# Editing a minibinder against phosphopantetheine adenylyltransferase

A tyrosine stands on a helix in this site, offering a ring to pack against and a hydroxyl for hydrogen bonding. It belongs to the target, phosphopantetheine adenylyltransferase from Mollicutes. All structures here are computed, and each change in binding reflects a model's assessment of the interface, not a measurement.

Target sequence: MKRAIYPGSFDPFHEGHLNILLKASKLFDEVIIVITKNIAKNSNPDLKSRVDKIKLMTKDIKNVKIEINENQLTAEFAKNRDVQYVVRGIRDAQTLEYEIELNDGNKSLFKDLETVLFLSDNENRKISSSLLKEIEKYKNKEN

Starting binder: SVKAIEKAIFPLPPEEQVKRFEEVLKEYRKMIRNASGGEREQLTREFIIILPDQHDARELAAALKANQ

This is the structural model for those sequences.
């Protein structure tokens, strides 16, 4: 049984994340979506809305579950669940450089962890959680 | 400490955060190269906590430009 984690803040989860998740769900027997909390950016009220949005967008994917990582490193979280694979998405060269450096750090701490990178489909590469949050910010100011 | 670094940098504008986190990450890379054993492990743990902070700042700075 090959299981993978798909970690991210998912704030919010969007079509770009779903694109990567769908690719991972076809390769692994199970994919655990792991919502990571940033302690310095603690937004506990937003966590429920993030979980609810992921549930809605993934309701038709049978081999997915959602977990929350409150305070562990990604590699630590995976090891504690006996999961050897971490799924990440890349959409451009800058993202790749970041993912390589992150993987080097993770592997130096947890040698059995493997990162699997999926390329985003072209139409999904311009979507970002930060852009969606900026758009929502302006919508809220109009009220 | 990582908490102190984040507290000092997160209030800054996103482009400034990118620069400040890069300075911190450069120092961590140097310290990790010169360390061994448990010290290297601890520095690496701190590095992979800060690295996403810079990535997030870069994403936010890009989103602000795209929304202009």
């Amino acid at each position: 049984m090959k299981r993978a984690i798909y970690p991210g803040s998912f704030d919010p989860f969007h079509e770009g994340h779903l694109n990567i998740l769908l690719k991972a769900s076809k390769l692994f027997d199970e994919v655990i979506i792991v919502i990571t909390k940033n302690i310095a950016k603690n937004s506990n009220p937003d966590l429920k809305s993030r979980v609810d949005k992921i549930k809605l967008m993934t309701k038709d994917i049978k081999n997915v579950k959602i977990e929350i990582n409150e305070n562990q490193l990604t590699a630590e979280f995976a090891k504690n669940r006996d999961v050897q694979y971490v799924v990440r998405g890349i959409r451009d060269a800058q993202t790749l450089e970041y993912e390589i450096e992150l993987n080097d750090g993770n592997k130096s701490l947890f040698k059995d962890l493997e990162t699997v990178l999926f390329l985003s489909d072209n139409e999904n590469r311009k979507i970002s959680s930060s852009l969606l949050k900026e758009i929502e910010k302006y919508k809220n100011k109009e009220n | 400490s990582v908490k102190a670094i984040e507290k000092a940098i997160f209030p800054l504008p996103p482009e400034e955060q990118v620069k400040r986190f890069e300075e911190v990450l450069k120092e961590y890379r140097k310290m990790i190269r010169n360390a061994s054993g448990g010290e290297r492990e601890q520095l690496t743990r701190e590095f992979i906590i800060i690295l996403p902070d810079q990535h997030d700042a870069r994403e936010l700075a890009a989103a602000l430009k795209a929304n202009q």

The 68-residue binder meets the target, including that tyrosine, Tyr98, mostly through its third helix. Each candidate makes one edit to the reference, the best design so far.

1. What does p.Arg45Lys, in the binder's third helix, do? It is predicted to weaken binding greatly. Arg45 lies against target Leu73 and Leu109 and forms a salt bridge with Glu76, whereas the candidate has no reliable placement. Lysine keeps the charge, so arginine's reach and broad guanidinium group probably matter too.

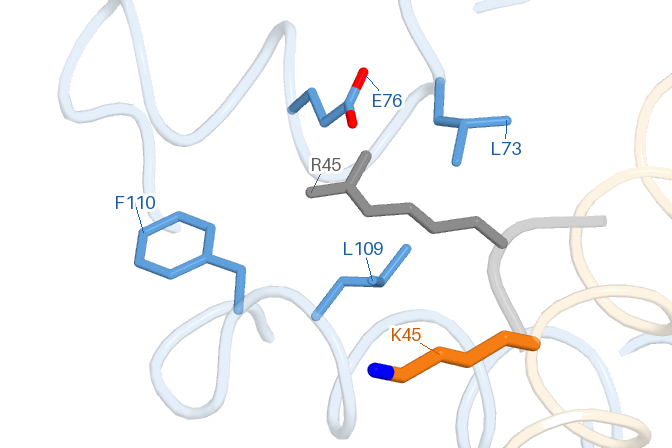
The p.Arg45Lys edit near target Leu73, Glu76 and Leu109, with the old side chain gray, the new one orange and target residues blue. Here and below, any dashes link polar atoms that lie close in one sampled model; the description keeps to bonds found in a majority of the models.

2. How does p.Arg45Tyr fare at the same position? This candidate is a far poorer predicted binder, and its docking is uncertain. A ring could in principle cover the target's leucines, but it cannot form the salt bridge to Glu76. Both substitutions suggest that this spot needs arginine's shape and charge together.

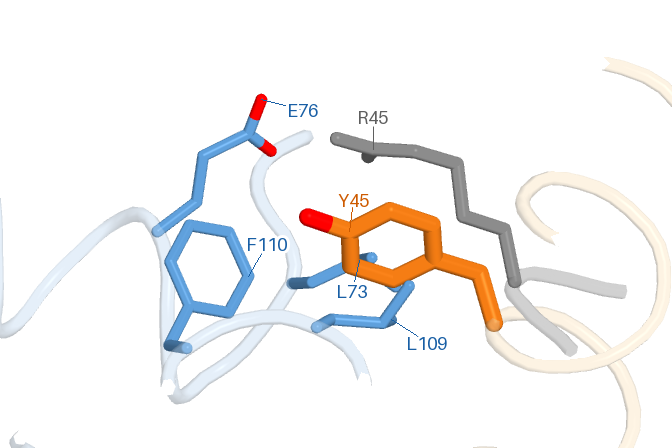
The p.Arg45Tyr edit, laid onto the reference pose, beside target Leu73, Glu76 and Leu109.

3. What follows from p.Leu51Asn, midway along the third helix? Predicted binding is sharply reduced. Leu51 nestles against target Tyr98, Glu101 and Leu102, but with asparagine the model settles on no dependable complex. A polar amide is probably a poor substitute against the ring and aliphatic carbons of this patch.

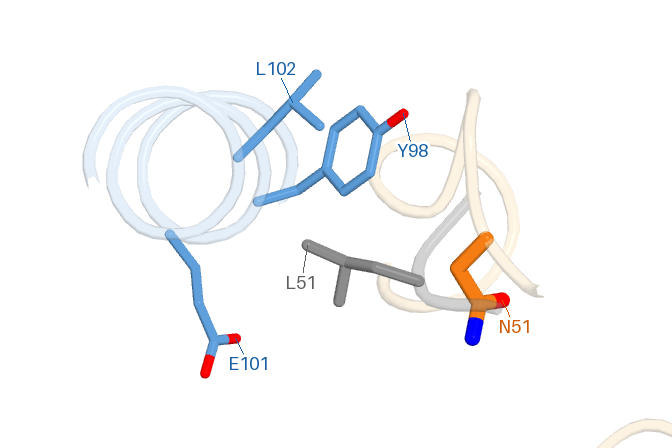
The p.Leu51Asn edit, overlaid on the reference pose, with target Tyr98, Glu101 and Leu102.

4. What is the effect of p.Glu59Pro, further along that helix? It is predicted to be strongly deleterious. Glu59 pairs with target Arg91, while the proline candidate cannot be placed with confidence. Proline removes both the negative charge and a backbone hydrogen bond donor, so it may cost helix stability as well as the salt bridge.

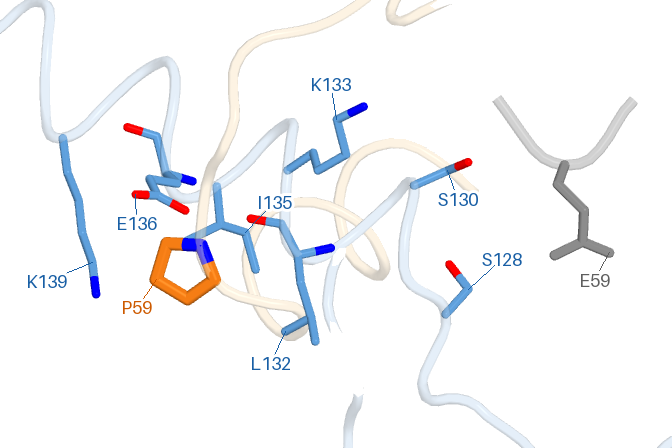
The p.Glu59Pro edit, laid onto the reference pose, with target Ser128, Ser130, Leu132 and Ile135.

5. How does p.Asn67Leu, near the binder's C-terminus, compare? By the model, this candidate is much less likely to bind. Asn67 only grazes target Ile135, yet the leucine version has no trustworthy pose. So light a contact does not explain so large a loss.

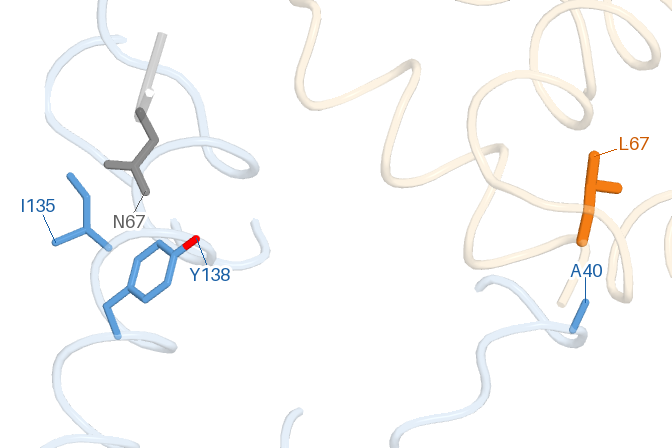
The p.Asn67Leu edit, overlaid on the reference pose, with target Ala40, Ile135 and Tyr138.

6. What happens with the charge reversal p.Glu59Lys? Predicted binding is reduced. The salt bridge to target Arg91 disappears, and Lys59 finds no lasting partner, plausibly because like charges repel. Elsewhere, binder Ile48 trades target Leu73 and Leu102 for Leu109, and binder His55 picks up Thr95.

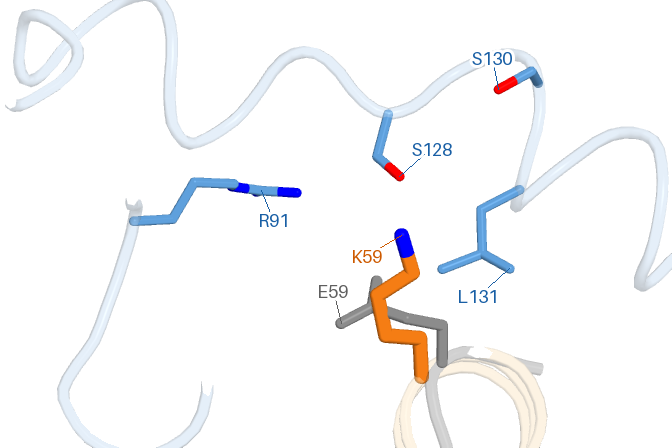
The p.Glu59Lys edit with target Arg91, Ser128, Ser130 and Leu131.

7. What does the model make of p.Leu51Arg? The candidate is a much poorer predicted binder. Leucine's packing on target Tyr98, Glu101 and Leu102 gives way to an uncertain pose, although Glu101 might seem a natural partner for arginine. With the asparagine result, this suggests that the patch prefers a compact nonpolar side chain.

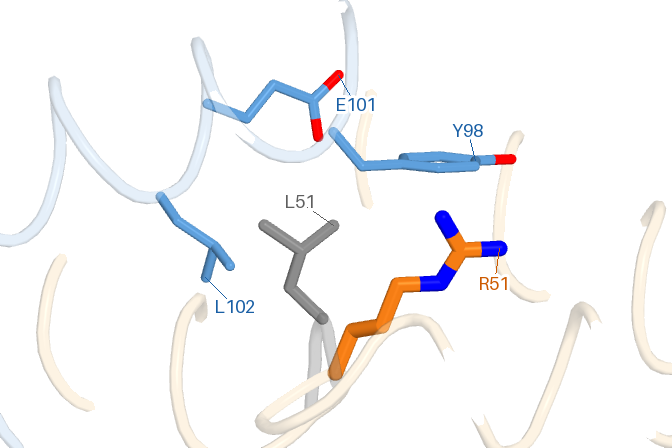
The p.Leu51Arg edit facing target Tyr98, Glu101 and Leu102.

8. What comes of p.Phe10Glu, in the binder's first helix? It is predicted to be roughly neutral. Phe10 rests on target Ala40 and Lys41, whereas Glu10 holds no consistent contact. Meanwhile binder Leu60 gains target Ile135 and Tyr138, and binder Leu64 also reaches Tyr138. Either the ring contributes little or this new packing offsets its loss.

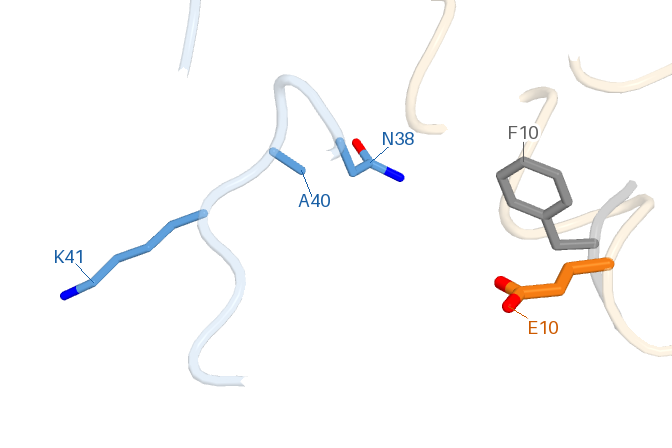
The p.Phe10Glu edit near target Asn38, Ala40 and Lys41.

9. And p.Phe47His, back in the third helix? Predicted binding is greatly reduced. Phe47 leans on target Glu101, but the histidine candidate yields no convincing complex. The smaller, more polar ring may cover the glutamate's carbons less well or give the binder's own fold less support; the contacts cannot distinguish these explanations.

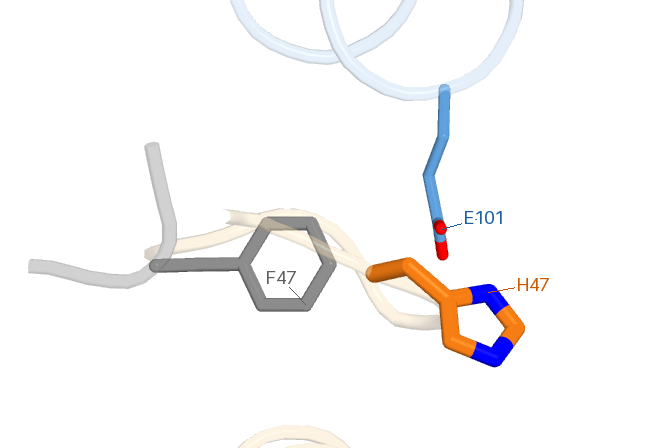
The p.Phe47His edit, laid onto the reference pose, beside target Glu101.

10. Where does p.His55Leu, in the same helix, lead? It is predicted to strengthen binding, and this candidate becomes the reference. His55 packs on target Tyr98, while Leu55 spans both Tyr98 and Thr95. The binder shifts: its Pro52 meets target Leu102, its Gln54 lies against Tyr98, and its Arg58 hydrogen bonds to that tyrosine. Leucine probably suits the ring and threonine methyl better than a polar imidazole does, letting its neighbours settle in.

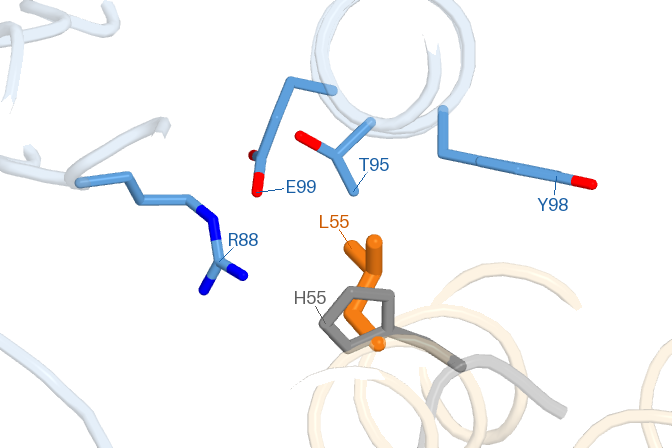
The p.His55Leu edit among target Arg88, Thr95, Tyr98 and Glu99.

11. What does p.Ala62Pro, late in the third helix, do? Predicted binding is essentially unchanged. Ala62 just brushes target Arg91, and Pro62 makes no persistent contact. There is little to lose here, and any strain near the helix end appears tolerated.

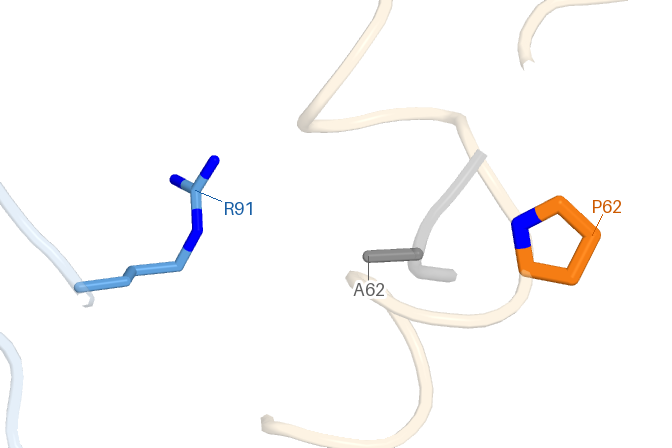
The p.Ala62Pro edit near target Arg91.

12. How does p.Glu22Gln, in the binder's second helix, perform? By the model, it is less likely to bind. In the current reference, Glu22 both packs against and hydrogen bonds to target Tyr98, whereas Gln22 hardly reaches it. A charged carboxylate probably accepts the tyrosine's hydroxyl hydrogen better than a neutral amide does.

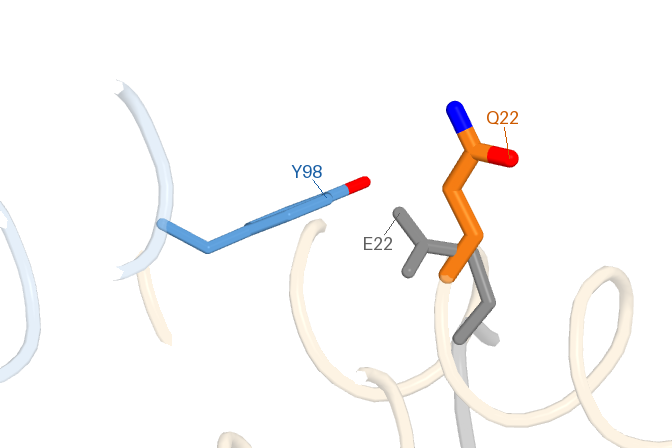
The p.Glu22Gln edit beside target Tyr98.

13. What results from shortening a side chain with p.Glu59Asp? This candidate is a better predicted binder and takes over as the reference, keeping Leu55. Since the pose shifted, Glu59 hydrogen bonds to target His14. Asp59 keeps that bond, adds His17 and restores the salt bridge with Arg91. Binder Asp56 also bonds to the backbone of target Ser9, and binder Ala62 packs on Arg91, though Gln54 leaves Tyr98. The shorter arm seems to place the negative charge, which proline and lysine lack, where the histidines and arginine can share it.

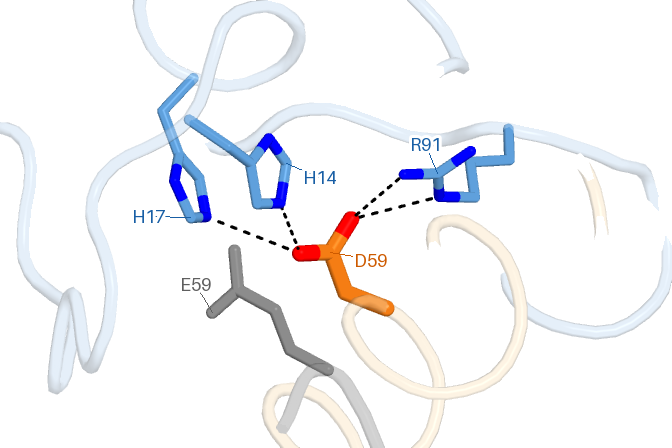
The p.Glu59Asp edit with target His14, His17 and Arg91.

14. What about p.Glu22Leu, in the second helix? It is predicted to be highly deleterious. Glu22 bonds to and lies against target Tyr98, while the leucine candidate has no well-defined pose. Leucine cannot accept a hydrogen bond, which may explain why it does even worse than glutamine.

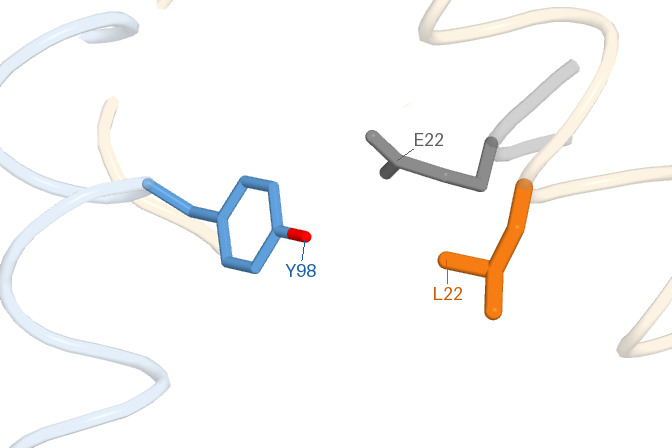
The p.Glu22Leu edit, overlaid on the reference pose, beside target Tyr98.

15. How does p.Leu60Glu, in the third helix, turn out? Predicted binding stays about level, so the reference stands. Leu60 only skims target Asp11, Pro12, Ile127 and Ile135, whereas Glu60 forms a salt bridge with Lys41. Binder Gln54 regains Tyr98 and Asp59 packs on His14, but binder Ala62, Ala63 and Ala66 lose target Arg91, Ile127 and Lys126, respectively. The gains and losses appear to cancel.

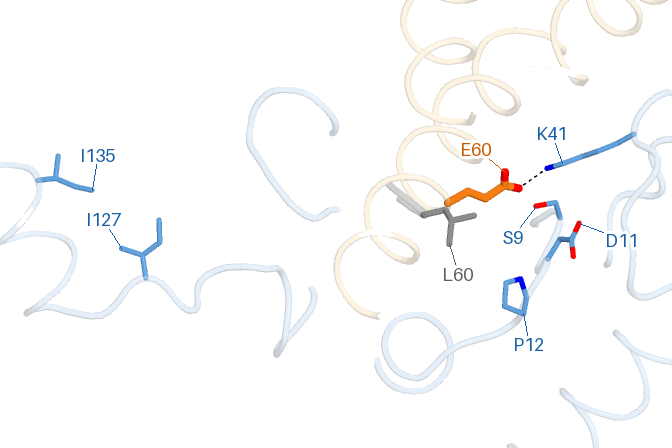
The p.Leu60Glu edit among target Asp11, Pro12, Lys41, Ile127 and Ile135.

16. What does p.Pro52Gln, midway along that helix, change? It is predicted to be about neutral and is not kept. Pro52 sits against target Leu102, while Gln52 hydrogen bonds to Thr74, and binder Leu55 moves from target Thr95 to Glu99. A polar contact seems to replace a nonpolar one at similar value.

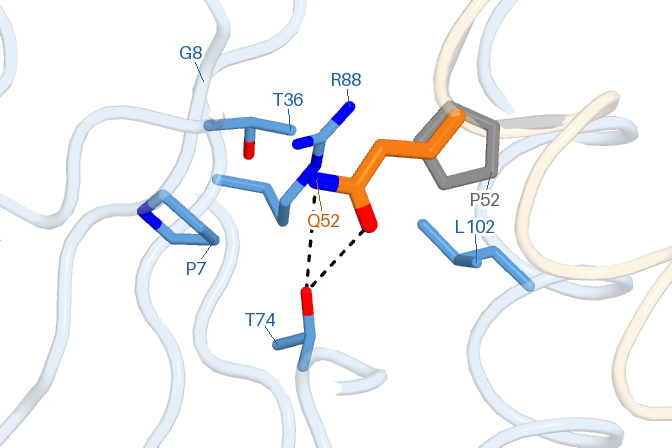
The p.Pro52Gln edit near target Thr74, Arg88 and Leu102.

The best design is candidate 13, carrying p.His55Leu and p.Glu59Asp. It is a far better predicted binder than the starting design, with a confidently modelled interface.

Final binder: SVKAIEKAIFPLPPEEQVKRFEEVLKEYRKMIRNASGGEREQLTREFIIILPDQLDARDLAAALKANQ

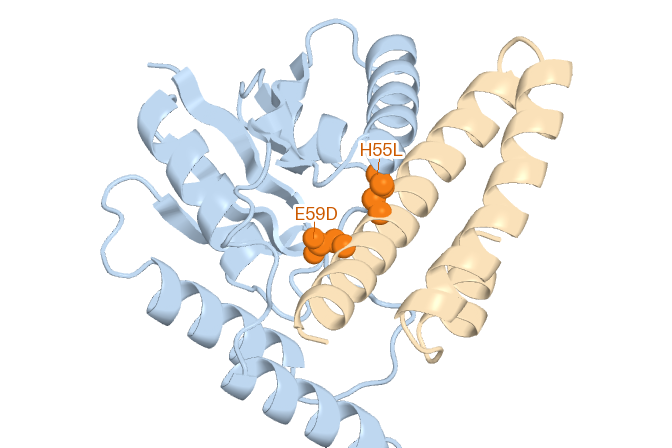
The final complex, with the target pale blue, the binder pale orange and the side chains that differ from the start as orange spheres.

The predictions favor a binder that lays nonpolar side chains along the target helix bearing Thr95, Tyr98, Glu101 and Leu102: phenylalanine at binder position 47 and leucines at 51 and 55. Around that patch they favor closely fitted polar partners: Arg45 for target Glu76 and its neighbouring leucines, Glu22 for the Tyr98 hydroxyl, and the short, acidic Asp59 for His14, His17 and Arg91.

Binder positions 10, 52, 60 and 62 each tolerate the edit tried, without a predicted gain. The model disfavors the polar replacements at 47 and 51, lysine or tyrosine at 45, loss of the carboxylate at 22 or 59 and, for unclear reasons, leucine in place of Asn67.